# Reshaping a minibinder for an actinomycete cupin

The target is a mannose-6-phosphate isomerase-like protein (cupin superfamily) from Actinomycetes: MSGKYDHLFVTNFKECASDMVYEGDVAGQRLPPNLSEPLAAMRAADVASASTYITTSWVSQIDHEVEWVREHEHIYDEVLMFVGNDPNNQNDLGGEVYMTIEGEKHVFTTTTSVFIPAGTKHCPLGFHKVDRPFLFFAVALSGTGNYMP

The starting design is a 93-residue minibinder: RRFTEEELSELIAELAAEEIRENEGDPDYVEYLQSPEFQAHLEEFKQIMLNNGNPDNPEKLKRYFKIFIAWARALFEQDMAEARRTGRPPRFR

Here is the predicted structure of the unmutated complex.
């Protein structure tokens, strides 16, 4: 039985790598071994009125350094979220992430959000190590709900 | 202050026309830049500028357009490569 608001729910996230035609050499995505395929948590293709494009991936355990994302920039604001999975210690990410903003490297081991203004060069992004899996989200604040670089 | 929608439309049209002029030696790419597909992408670019990104000068808009056009060119090149591989016309055509 369909409800008046059923169309607002995304209950089975779809793989979305095909939306990402270019991000350096990432057409067809070469993921590090500890990353799941990106899934669309929200986009206009799934919810027509959505004005935000959101992806999510699991980051799994790895005992050595892995670089994931190369330096780039976007024409919209972006939020990256790194969310730990321990409900008894919500601020502990379970891994050590490095991320570069305008050439300056930042390192964190806590649940963290990063606001990246449009036109800000960011990445490399990667991990020194990951002891326990955590969630990653990328939120494109484009206003269109479609992927754009 | 930030550009109005009318100002953005005029400036973006100028940038797209410049892209055509700079690439007159590639007639397939010029045809893509005039296609409904590209025009839809160009409209999305404008909406992003109005909603987020928010340029307040022409040089910032040019830099953002350069990012956009590199992506659009990648779409074009992917489409042409598939067309060559299959012997079918590219999707923008």

The site combines a helical patch of the target (S18, D19, V21, Y22) with its loop residues E73–D77, A118–G119, L141–T144 and N146–P149. Binder helices 3 and 4 face this surface. All structures and binding outcomes here are computer predictions, not measurements.

Each mutant carries replacements in the binder and is compared with the parent sequence, the best design up to that point.

## N52→F + R63→L

Is binding preserved in the N52→F + R63→L mutant?

Prediction: No, it is greatly reduced. In the parent sequence, N52 on helix 3 hydrogen-bonds to target D77 and L141, while R63 on helix 4 forms a salt bridge with target E73. Hydrophobic side chains can do neither, but the mutant has no reliable docked structure, and neither replacement can be blamed alone.

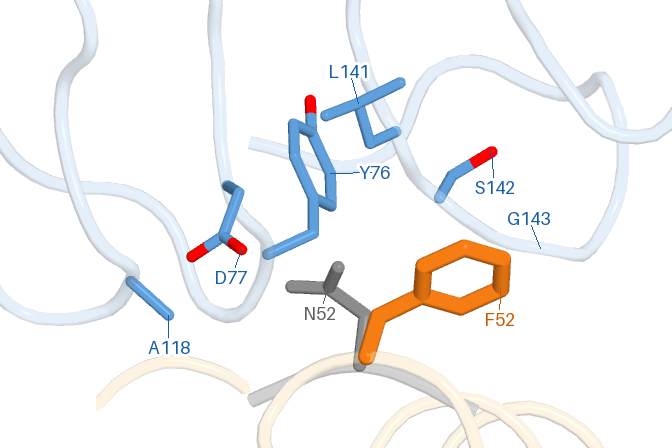
N52→F near target Y76, D77 and L141, with the old side chain gray, the new one orange and target residues blue. Here and below, any dashes link polar atoms that lie close in one sampled model; a bond that most other predictions lack is treated as absent in the text.

## E24→P

Good or bad for binding: E24→P?

Prediction: Neither good nor bad. This binder loop position makes no lasting target contact as glutamate or proline, which probably explains the tolerance. The parent sequence keeps E24.

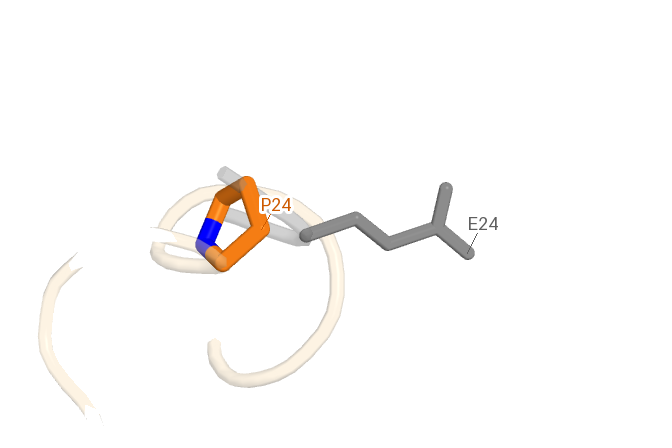
E24→P, with no target residue near enough to draw.

## A74→V

Does A74→V make the binder stickier?

Prediction: No, about equally sticky. A74 on helix 4 rests against target Y22, whereas valine only grazes target V21 and Y22. Its extra carbons apparently add no useful packing, and alanine stays.

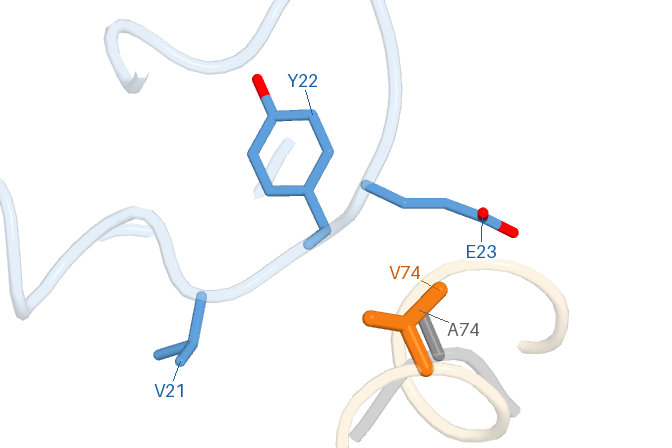
A74→V beside target V21, Y22 and E23.

## E44→P + I48→A + Y64→W + I67→R

Would E44→P + I48→A + Y64→W + I67→R improve, impair or maintain binding?

Prediction: It likely impairs binding severely. Binder I48, Y64 and I67 originally surround target I75, and E44 hydrogen-bonds to target N146. The mutant cannot be placed with confidence. Proline may distort helix 3 while the other replacements disrupt the hydrophobic cluster, but their effects cannot be separated.

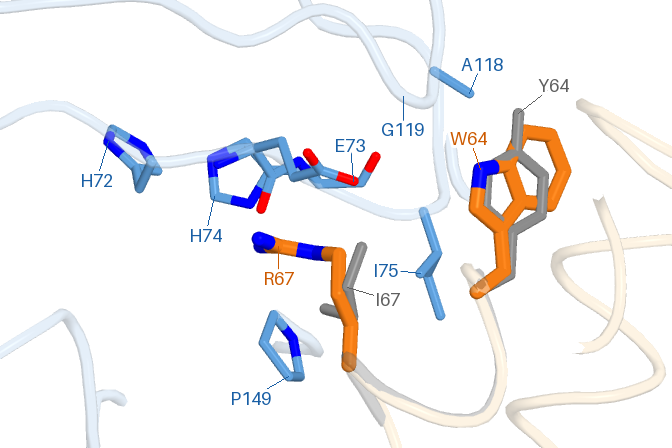
I67→R and Y64→W, overlaid on the parent's pose, near target E73, I75 and A118.

## N52→W

How does N52→W affect recognition of the target?

Prediction: Recognition suffers. Asparagine hydrogen-bonds to the target backbone at D77 and L141. Tryptophan instead lies against target L141–G143 and bonds to the backbone of S142, while binder Y64 loses contact with target G119. The large ring seems a poor substitute for a compact polar link between two loops.

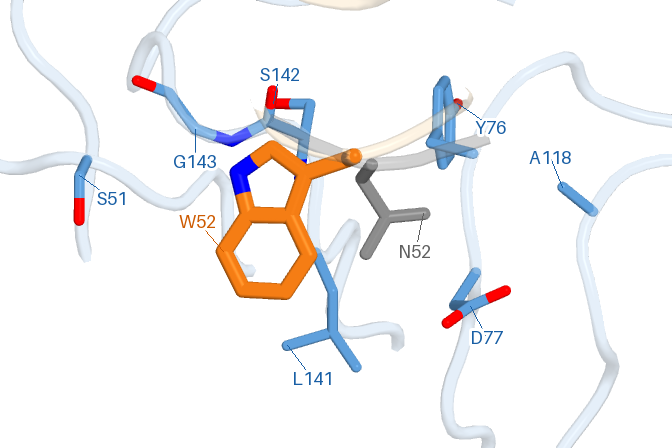
N52→W among target Y76, D77 and L141–G143.

## N52→I

How does N52→I change binding?

Prediction: It erodes binding. Isoleucine still touches target Y76, L141 and S142, but the hydrogen bonds to target D77 and L141 disappear. Since it is near asparagine in size, this suggests that polarity matters here as well as fit.

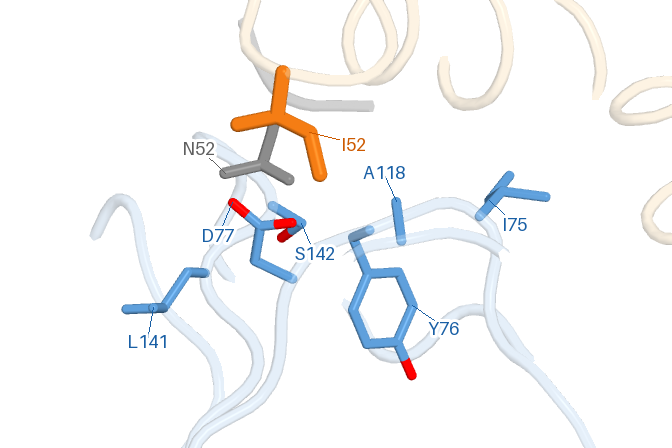
N52→I beside target Y76, D77, L141 and S142.

## E44→R

Does the E44→R mutant preserve binding?

Prediction: No, binding is reduced. E44 on helix 3 hydrogen-bonds to target N146 and lies against M148, while arginine contacts only target P149. Binder I48 gains contact with target Y76, but that apparently cannot offset losing the carboxylate's interactions.

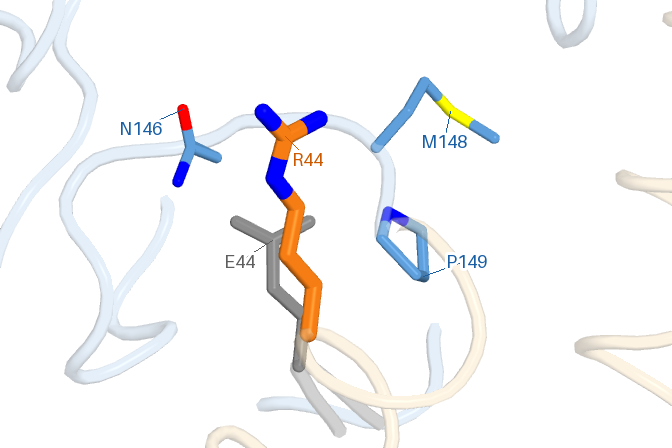
E44→R near target N146, M148 and P149.

## I48→V + Y64→F

Is I48→V + Y64→F good or bad for binding?

Prediction: Good, and this becomes the parent sequence. On helix 3, V48 keeps target I75 but gives up S142 and M148. On helix 4, F64 retains packing with target I75, A118 and G119, without tyrosine's hydrogen bond to the A118 backbone. Binder N52 also loses contact with target Y76. These losses do not explain the gain, and neither replacement is tested alone.

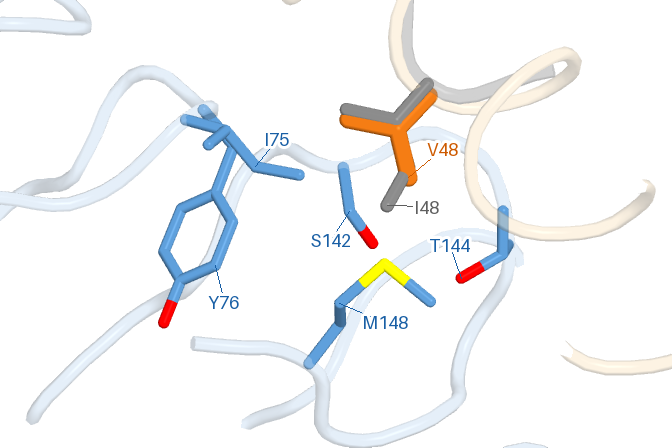
I48→V near target I75, S142 and M148.

## R63→T + W71→F

Is the binder stickier with R63→T + W71→F?

Prediction: No, less sticky. Short, neutral threonine loses arginine's salt bridge to target E73 and its hydrogen bond to the G119 backbone. Further along helix 4, F71 keeps tryptophan's contacts with target M148 and P149 and adds Y22. The lost charge pair is a plausible cause, though the smaller ring may contribute.

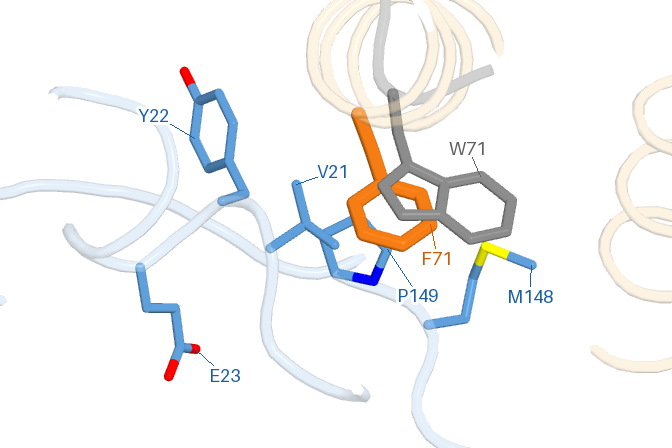
W71→F beside target Y22, M148 and P149.

## G53→N + I67→A

Is G53→N + I67→A likely to improve, impair or maintain binding?

Prediction: Likely to impair it greatly. N53 on helix 3 settles against target A118, which glycine only skims. Meanwhile, A67 gives up isoleucine's packing against target E73 and I75. A gap there, or strain from replacing glycine, could account for the decline.

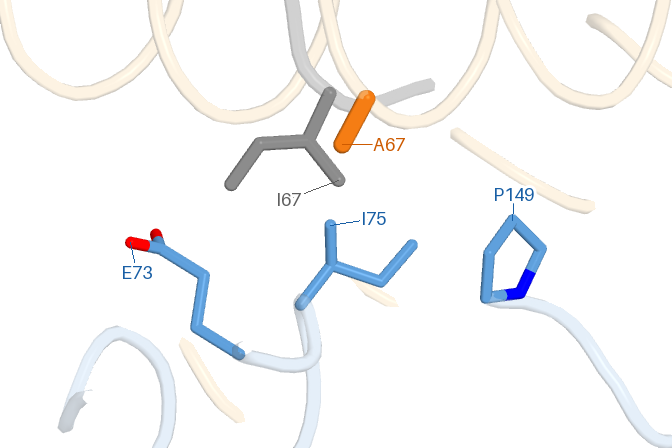
I67→A near target E73, I75 and P149.

## E44→D

What happens to target recognition with E44→D?

Prediction: Recognition improves greatly, and D44 joins the parent sequence. In this background both acids hydrogen-bond to target T144 and N146, but aspartate is one carbon shorter. Binder V48 gains contacts with target Y76 and M148, and W71 with target Y147, although R63 loses its bond to target G119. The shorter acid may let neighbouring side chains sit more snugly.

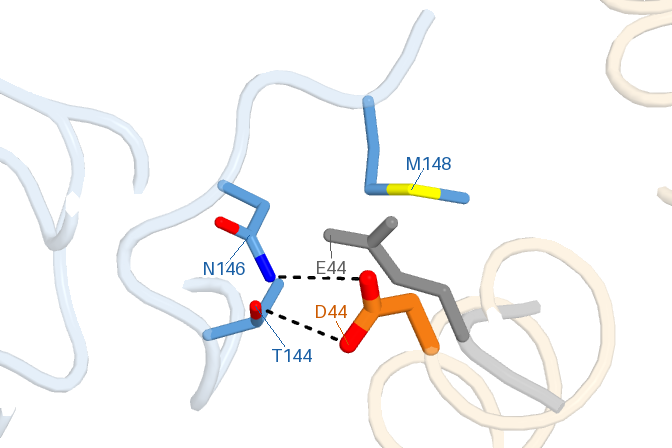
E44→D beside target T144, N146 and M148.

## N51→T + N52→H

Briefly, what does N51→T + N52→H do to binding?

Prediction: It erodes binding sharply. N51 on helix 3 lies against target S142 and G143, while threonine merely brushes S142. H52 keeps the bond to the target's L141 backbone but trades D77 for G143, and binder D44 loses its bond to target T144. Histidine may be too bulky here, though threonine could share the blame.

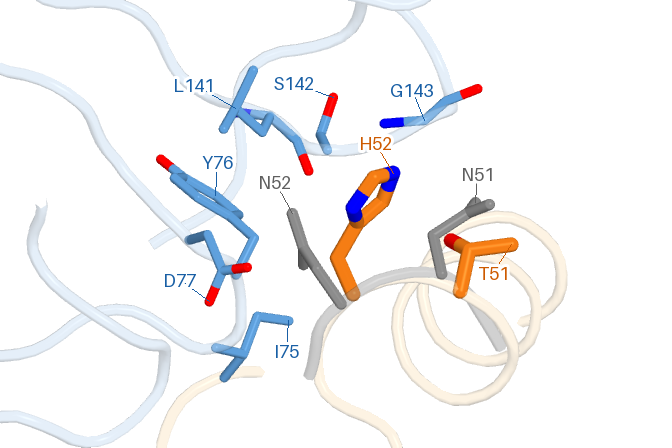
N52→H and N51→T near target D77 and L141–G143.

## F68→S + A74→F

Does binding hold up with F68→S + A74→F?

Prediction: No, it falls steeply. On helix 4, serine loses phenylalanine's packing against target M148. Binder V48 loses that contact too, and D44 loses both hydrogen bonds. F74 reaches target V21, Y22 and D25, where alanine in this parent makes no stable contact. Extra packing at that edge apparently cannot compensate for disruption around target M148.

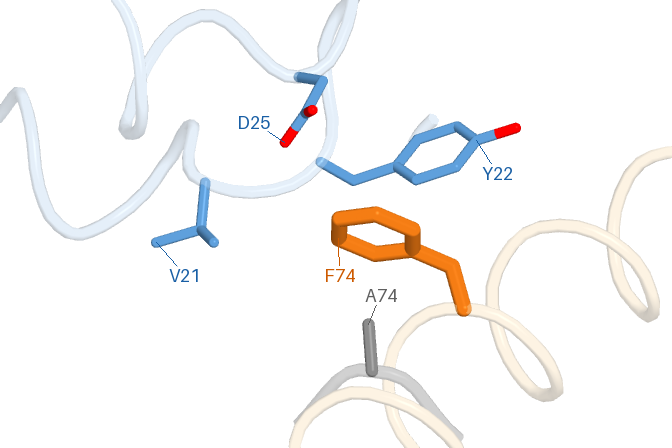
A74→F beside target V21, Y22 and D25.

## D44→S + G53→F + F68→I + W71→K

Good or bad for binding: D44→S + G53→F + F68→I + W71→K?

Prediction: Very bad. S44 loses the bonds to target T144 and N146, I68 shifts from target M148 to I75, and F53, like glycine, hardly engages. K71 gains a salt bridge to target E23 but abandons tryptophan's packing with target Y22 and Y147–P149. Together, the replacements probably loosen the hold on the target's terminal loop.

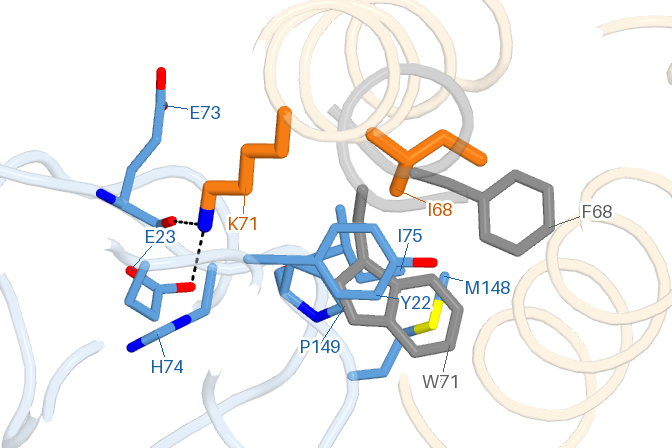
W71→K and F68→I near target E23, E73, I75 and M148.

## R2→K + Q34→R + N52→S + Q78→R

Does R2→K + Q34→R + N52→S + Q78→R make the binder stickier?

Prediction: Yes, stickier, and all four enter the parent sequence. Small, polar S52 keeps asparagine's bonds to the target backbone at D77 and L141. On helix 4, Q78 only grazes target V21, whereas arginine lies against it and hydrogen-bonds to the target's S18 backbone. Binder positions 2 (loop) and 34 (helix 2) make no persistent contact before or after. S52 and R78 are thus the likelier contributors, but neither is isolated.

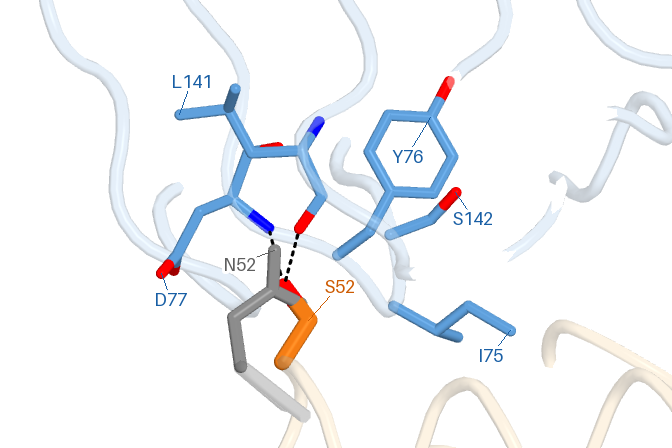
N52→S among target Y76, D77, L141 and S142.

## I67→M

Should I67→M improve, impair or maintain binding?

Prediction: It likely maintains binding. Methionine keeps isoleucine's contacts with target E73 and I75 and exchanges P149 for H74. A similarly sized hydrophobic side chain seems to serve equally well. The parent sequence retains I67.

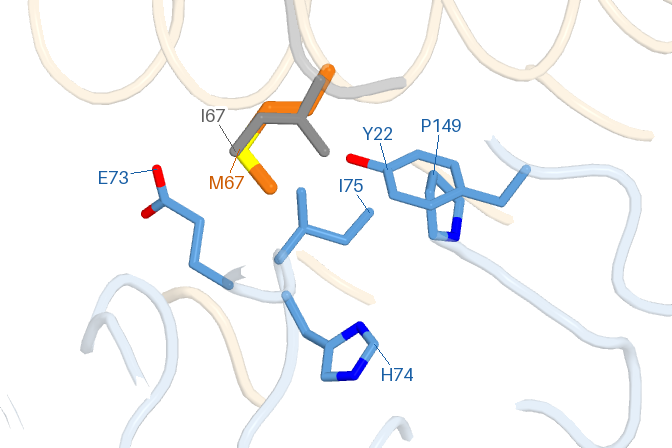
I67→M near target E73–I75 and P149.

## D44→S + F45→M + A74→E + L75→F

How does recognition respond to D44→S + F45→M + A74→E + L75→F?

Prediction: Recognition suffers badly. S44 touches target P149 instead of bonding to T144 and N146, and M45 on helix 3 retains little of phenylalanine's contact with target I75. Binder E74 and F75 both meet target Y22 rather than V21. Binder V48, M49 and I67 also lose packing, suggesting a broad rearrangement that cannot be assigned to one replacement.

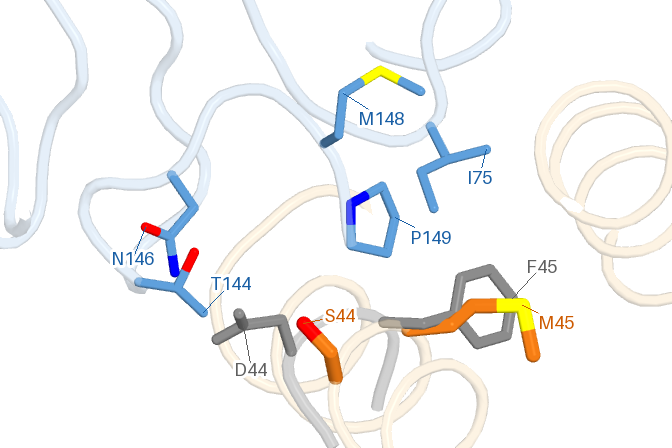
D44→S and F45→M near target I75, T144, N146 and P149.

## The best design and what this target favors

The best design carries R2→K + Q34→R + E44→D + I48→V + N52→S + Y64→F + Q78→R. Its interface is modelled with confidence, and its predicted binding is far better than the starting design's.

Final sequence: RKFTEEELSELIAELAAEEIRENEGDPDYVEYLRSPEFQAHLEDFKQVMLNSGNPDNPEKLKRFFKIFIAWARALFERDMAEARRTGRPPRFR

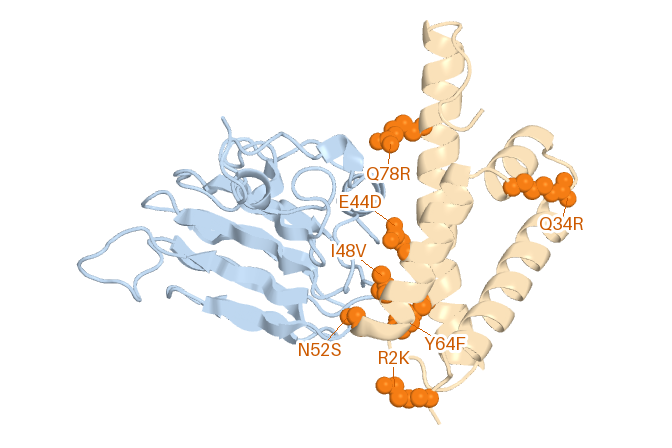
The final complex, with the target pale blue, the binder pale orange and side chains that differ from the start as orange spheres.

The predictions favor hydrophobic packing around two target residues. Binder F45, V48, M49, F64 and I67 surround target I75, with methionine also tolerated at 67. Binder V48, F68 and W71 cover target M148.

Around this core, they favor compact polar side chains. Aspartate at binder position 44, bonding to target T144 and N146, is the clearest single gain. Position 52 suits serine or asparagine, which link the backbones of target D77 and L141. Binder R63 pairs with target E73, and R78 reaches target S18 and V21, though neither arginine is tested alone.

The predictions disfavor arginine at binder position 44 and bulky or hydrophobic residues at 52. Mutants with several replacements also caution against serine at 44, removing the charge at 63, shrinking 67, or giving up the aromatic rings at 45, 68 and 71.